The target was Protein 5.3 from Escherichia phage T7.

Target sequence: MNERHLTGAASEMLVAYKFTKAGYTVYYPMLTQSKEDLVVCKDGKFSKVQVKTATTVQTNTGDAKQVRLGGCGRSEYKDGDFDILAVVVDEDVLIFTWDEVKGKTSMCVGKRNKGIKL

Starting minibinder sequence: GPSEEEIRREFARLSEEAAKRPNMTAIFMRNPLTGRPAALIEIRRPDGNETYFFEGEFEEVARRVREVLRRN

Backbone model:
């Protein structure tokens, strides 16, 4: 059992819980090749959700919470891949729209990029 | 009715067909409360996105998805 799989699964469960508590219906993708982690629906509106777990990175000014969204100078995602990025920071979920994250290869969350707490 | 393996196989085939279209995203999923299969299809167009959502019995969902694919 890969610990990364367990951490990712726990993060997805937390995100699903928070969306459910906020009044969304949560749908789980069935196929292993699906890019989206979840689909959520409220008031007839569907949003594709990508889940990321923030990691602590050390910077010149101290520790920061970061998510990776690409590598080698290229974003991993393109338009249409998701509508919402849900970032797990400890036991909190911060959500960001695609427009807030498109084109980024990484993002420090919490201070500079606050999102909306779910 | 069909087995879970048969459902996943057919949805995977439909997903691969949808992936051939650069302006289309198809997501096959389940409603965890009812166990029913569902599909969300988005078609990106210059004047706005077109969205289809189907939820229900496997055969009905698959039939509806095939129709969307044939038209696009």
């Amino acid at each position: 059992m890969n610990e990364r799989h367990l951490t990712g699964a726990a993060s997805e469960m937390l995100v699903a819980y928070k969306f459910t508590k906020a009044g969304y219906t949560v749908y789980y993708p069935m196929l292993t090749q699906s890019k989206e982690d979840l689909v959520v629906c409220k008031d007839g509106k569907f949003s594709k959700v990508q889940v990321k777990t923030a990691t602590t990175v050390q910077t010149n000014t101290g520790d920061a919470k970061q998510v990776r969204l690409g590598g080698c100078g290229r974003s991993e995602y393109k338009d249409g891949d998701f509508d919402i990025l849900a970032v797990v920071v400890d036991e909190d979920v911060l959500i960001f729209t695609w427009d807030e994250v498109k084109g980024k290869t990484s993002m420090c969350v919490g201070k500079r990029n606050k999102g909306i707490k779910l | 009715g069909p087995s879970e393996e048969e459902i996943r196989r057919e949805f995977a085939r439909l997903s691969e067909e949808a992936a051939k279209r650069p302006n289309m995203t198809a997501i096959f999923m389940r409603n965890p409360l009812t166990g029913r299969p569902a599909a969300l299809i988005e078609i990106r167009r210059p004047d706005g996105n077109e969205t289809y959502f189907f939820e229900g019995e496997f055969e009905e969902v698959a039939r509806r998805v095939r129709e969307v694919l044939r038209r696009n």

All structures were modelled, and every binding effect below is a prediction, not a measurement.

## Step 1: A12L+N31R+E42R

Binder A12 grazed target L31 and Q33, N31 rested on target Y27, and E42 formed a salt bridge with target K48. The predicted effect on binding was neutral, and the start remained the running best.

L12 stayed marginal, and R31 added a hydrogen bond to target Y27. R42 bonded to the target's F46 backbone and paired with its D83, but sat near its positive K48, so gains and losses may have cancelled.

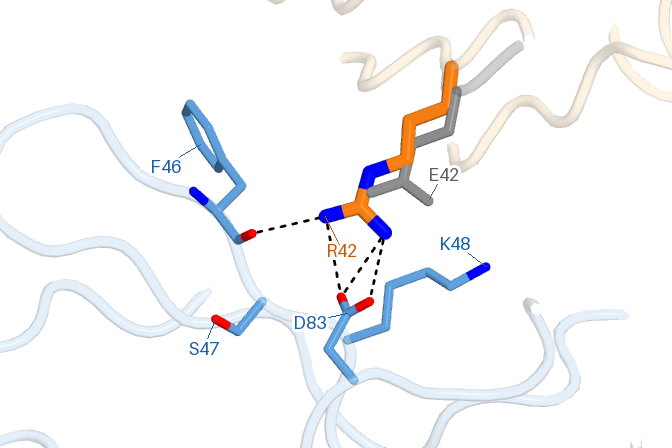
E42R, with the old side chain gray, the new one orange, and target F46, S47, K48 and D83 blue. Dashes in these pictures mark polar contacts in a single prediction; some don't hold up in repeat predictions, and the text doesn't count them.

## Step 2: I27Y+A38I+F53M

Binder I27 lay against target P29, E36, V39 and K48, A38 against target Y27, and F53 against target Y27 and F46. The binder bearing these substitutions was predicted to stick far worse than the running best and was dropped.

No reliable bound arrangement emerged. Larger side chains at 27 and 38 may have crowded the interface, but no substitution was isolated.

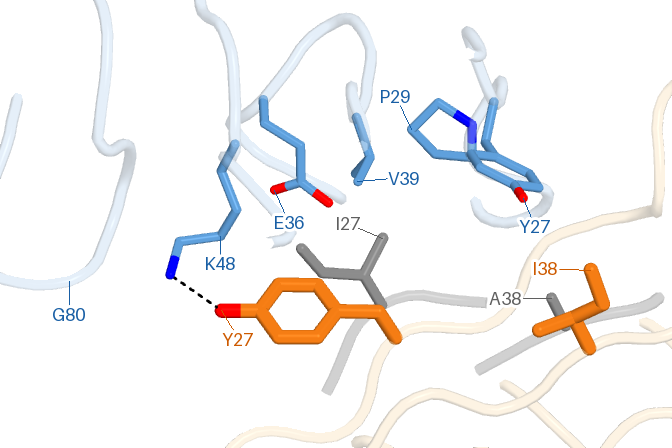
I27Y+A38I, with target Y27, P29, E36, V39 and K48.

## Step 3: G48R

G48, in a binder loop, had no lasting target contact. The computed binding call was a slight improvement, and G48R entered the running best.

R48 did not engage the target either, so the contacts left the gain unexplained.

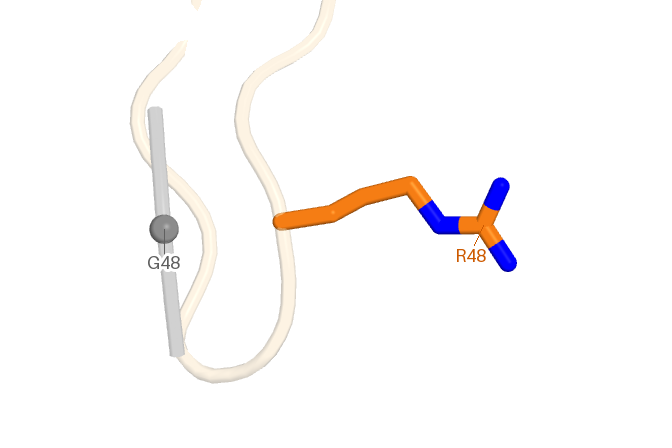
G48R, with no target residue near enough to draw.

## Step 4: E55L

E55, on the binder's third strand, hydrogen-bonded to target Y27 and leaned against it. The predicted effect of E55L on binding was strongly negative, and E55 stayed.

L55 made no stable target contact, and binder N31 also left target Y27. Leucine cannot accept a hydrogen bond from the tyrosine hydroxyl, which probably explained the loss.

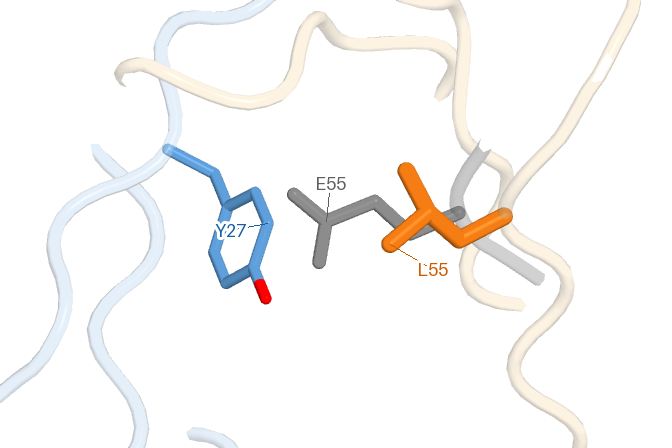
E55L, with target Y27.

## Step 5: R8I+F11L+R30I

On the binder's first helix, R8 bonded to the target's M30 backbone, and F11 covered target M30 and L31. Binder R30 touched target M30 and paired backbones with target Y28. This variant was predicted to hold far more weakly than the running best and was discarded.

I8 lost the hydrogen bond, L11 reached only target M30, and binder E55 let go of target Y27. I30 kept its contacts, suggesting, without proving, that the helix substitutions mattered more.

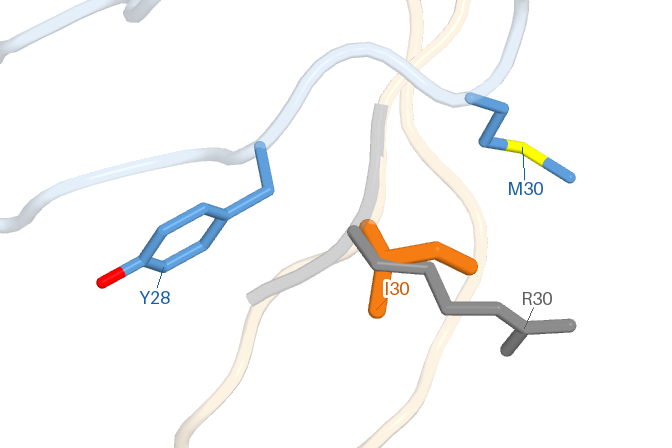
R30I, with target Y28 and M30.

## Step 6: R8F

Binder R8 lay along target M30 and hydrogen-bonded to its backbone. The computed call for R8F was weakened binding, so the running best stood.

F8 touched target M30 and L31 without that bond, and binder R30 lost its backbone pairing with target Y28. Nonpolar contact apparently could not replace arginine's polar anchor.

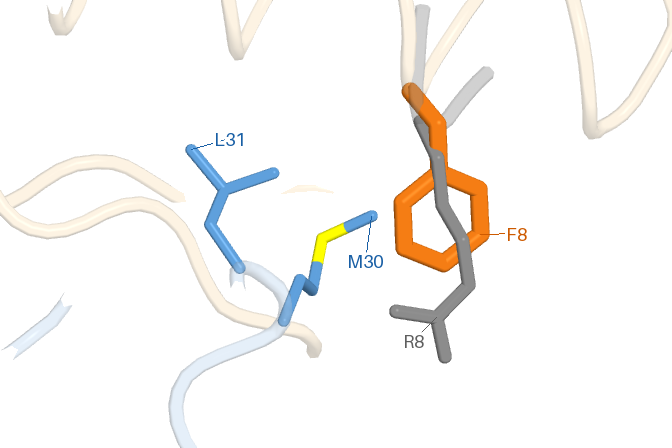
R8F, with target M30 and L31.

## Step 7: A12F

A12, on the binder's first helix, only brushed target L31. The modelled effect of A12F on binding was neutral, and it was not kept.

F12 met target Q33, which also gained a hydrogen bond from binder S15, while binder R8 lost its packing against target M30. These shifts may have offset each other.

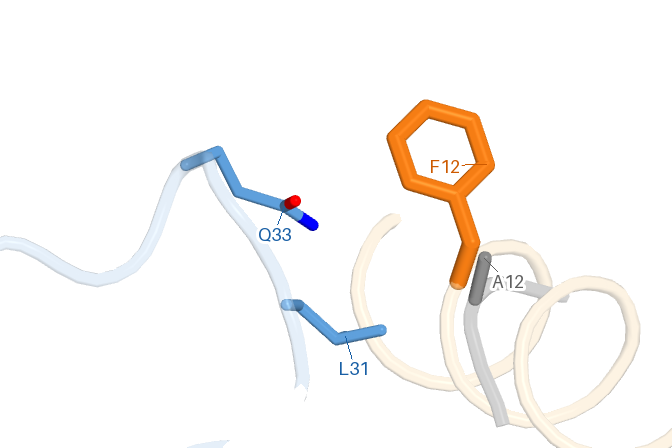
A12F, with target L31 and Q33.

## Step 8: T25E

T25, on the binder's first strand, made no persistent target contact. The binder bearing T25E was predicted to stick better and became the running best.

E25 formed a salt bridge with target K48, replacing the one from binder E42. Position 25 seemed the better place for that pairing, despite the nearby negative charge of target E36.

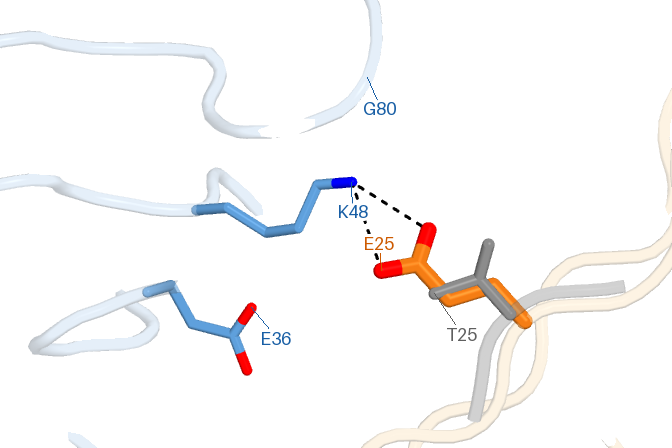
T25E, with target E36, K48 and G80.

## Step 9: E25T+I27T+R71E

Binder E25 paired with target K48, I27 nestled against target E36, V39 and K48, and R71, on the second helix, had no regular partner. The computed call was weaker binding than the running best, and nothing was carried forward.

Both threonines only skimmed the target, and E71 stayed unengaged. Binder E42 regained its salt bridge with target K48, but this probably could not cover the losses on the first strand.

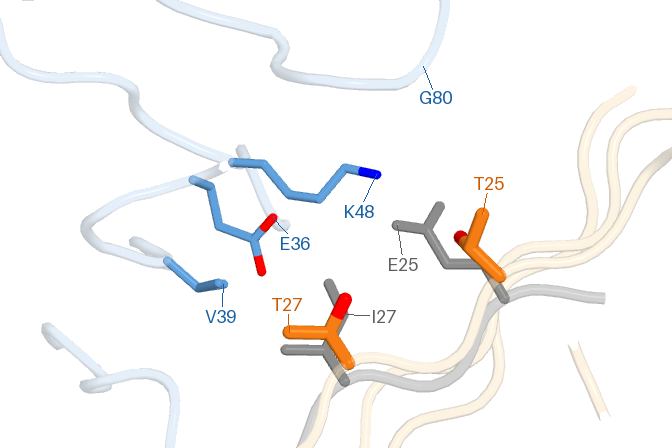
E25T+I27T, with target E36, V39, K48 and G80.

## Step 10: K20R+E25T+F58L

Of these binder residues, only E25 consistently met the target, at K48. The predicted effect on binding was negative, leaving the running best unchanged.

None of the replacements held a target contact. The lost salt bridge was the likeliest cause, consistent with step 8, though the two helix substitutions could have contributed.

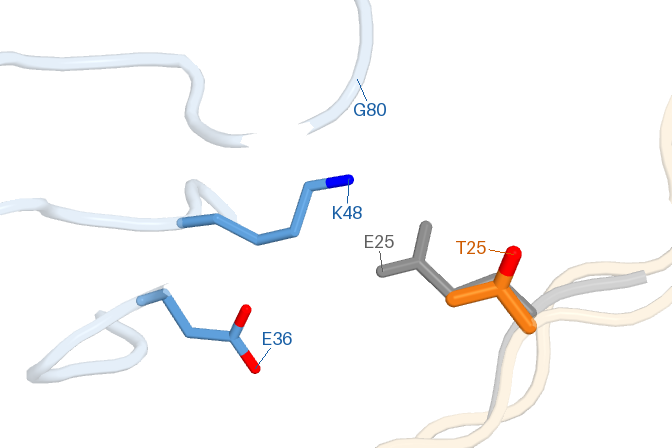
E25T, with target E36, K48 and G80.

## Step 11: R36H

R36, on the binder's second strand, had no stable target contact. The binder bearing R36H was expected to stick about as well as the running best, which was retained.

H36 was similarly uninvolved, suggesting that this position contributed little.

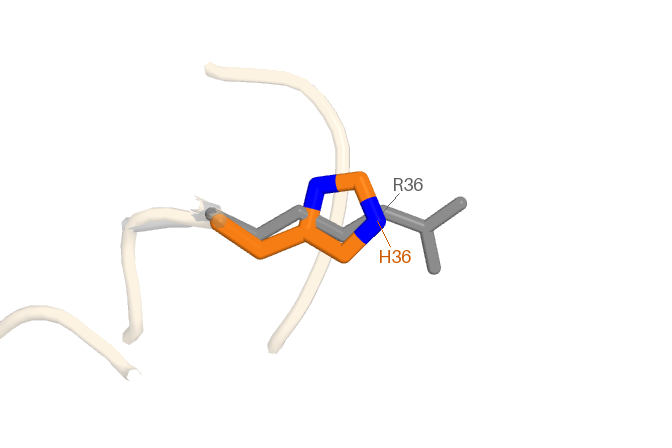
R36H, with no target residue within drawing distance.

## Step 12: R30L+A38F+E55I

Binder R30 paired backbones with target Y28 and touched target M30. Binder A38 and E55 both met target Y27, the latter with a hydrogen bond. The computed call was greatly weakened binding, and the set was dropped.

The binder could not be placed with confidence. Removing E55 had already been costly in step 4, and the bulky F38 may also have crowded target Y27.

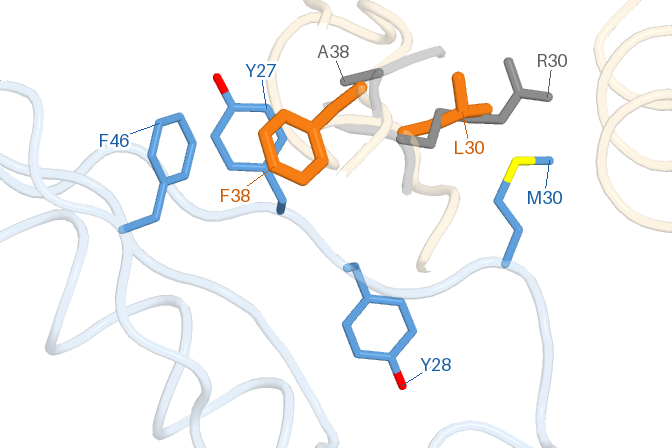
R30L+A38F, with target Y27, Y28, M30 and F46.

## Step 13: E25Y+F28V+F53W

Binder E25 paired with target K48, F28 bonded to the target's M30 backbone and touched its L31, and F53 rested on target Y27 and F46. The predicted effect on binding was strongly negative, and the running best stood.

V28 and W53 kept those contacts. Y25 traded the salt bridge for hydrogen bonds to target D37 and the D81 backbone, while binder R30 lost its pairing with target Y28. The first strand may have shifted, but no single substitution could be blamed.

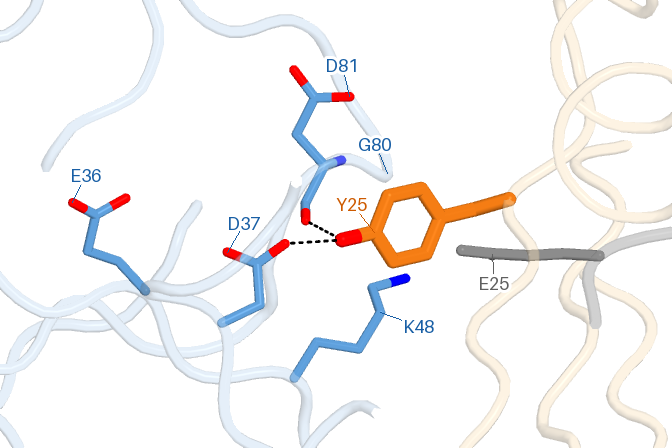
E25Y, with target E36, D37, K48 and D81.

## Step 14: L40D

L40, on the binder's second strand, sat against target F46. The binder bearing L40D was predicted to stick worse than the running best, so leucine stayed.

D40 still touched that ring, but binder F11 lost target L31 and binder I27 lost target E36. A carboxylate is costly to strip of water and probably suited the aromatic surface poorly.

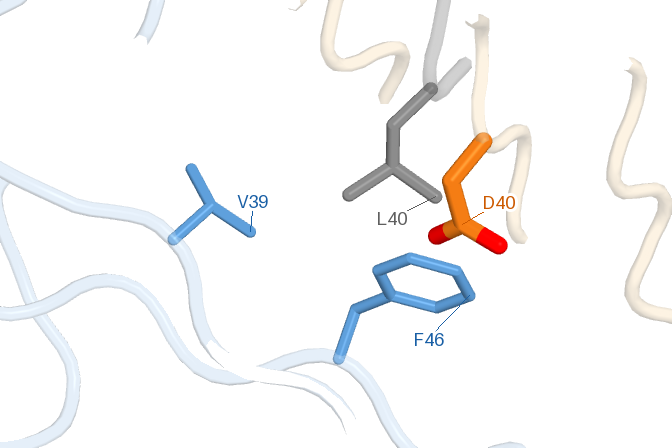
L40D, with target V39 and F46.

## Step 15: E17R+P32A+E59D

Binder P32, in the loop after the first strand, touched target Y28, while E17 and E59, on the helices, had no lasting target contacts. The computed call was improved binding, and all three substitutions joined the running best.

A32 touched target V26 and Y28 and formed a backbone hydrogen bond with V26, whereas R17 and D59 stayed unengaged. Alanine has the backbone NH that proline lacks, so extended strand pairing was the likely reason, although P32A was not tested alone.

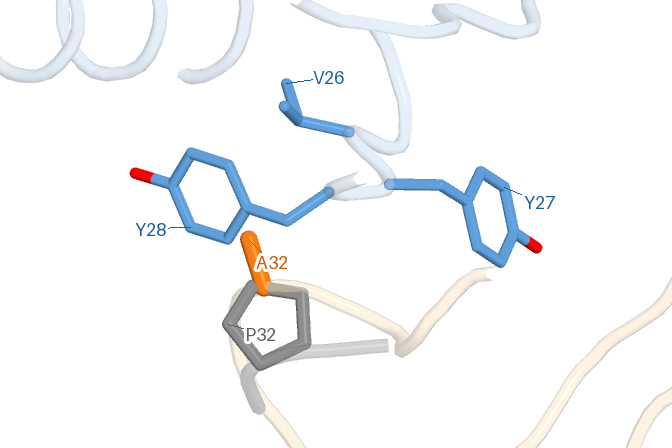
P32A, with target V26, Y27 and Y28.

## Step 16: M29S+N31Y+E55F

Binder M29, N31 and E55 surrounded target Y27, with M29 also reaching target V39. The predicted effect on binding was strongly negative, and the set was discarded.

All three replacements still touched target Y27, and Y31 added target T25. However, S29 lost target V39, and F55 could not supply glutamate's hydrogen bond. Both losses plausibly contributed, the latter echoing step 4.

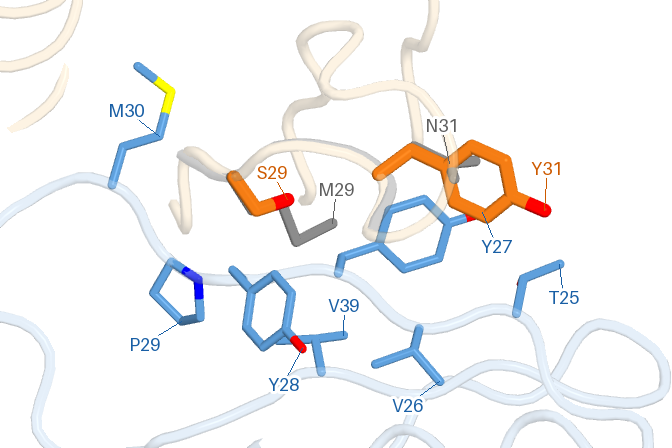
M29S+N31Y, with target T25, Y27 and V39 among the residues drawn.

## The resulting design

The overall best came from step 15 and carried E17R+T25E+P32A+G48R+E59D. It was predicted to bind far better than the start, with a confidently modelled interface.

Final sequence: GPSEEEIRREFARLSERAAKRPNMEAIFMRNALTGRPAALIEIRRPDRNETYFFEGEFDEVARRVREVLRRN

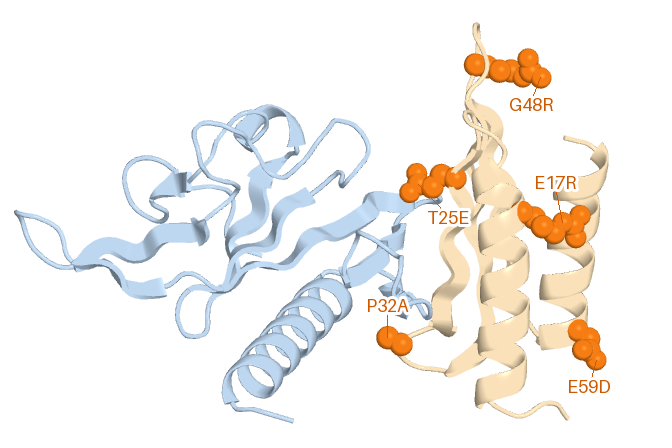
The whole final complex, with the target pale blue, the binder pale orange, and side chains that differ from the start as orange spheres.

## What the predictions favored

The predictions favored a binder strand running along the target's, with backbone hydrogen bonds from binder positions 28, 30 and 32 to target M30, Y28 and V26. Position 32 appeared to benefit from a free backbone NH.

Nonpolar binder side chains flanked this pairing: F11 and F28 at target M30 and L31, I27 and M29 at target V39, and A38, L40 and F53 across target Y27 and F46. Three polar anchors were preferred: arginine at binder position 8 for the target's M30 backbone, glutamate at 25 for target K48, and glutamate at 55 for target Y27.

The predictions argued against making those anchors hydrophobic or placing an acid at binder position 40. Less certainly, since the substitutions came in groups, they also disfavored bulk at 38, small polar residues at 27 and 29, and proline at 32.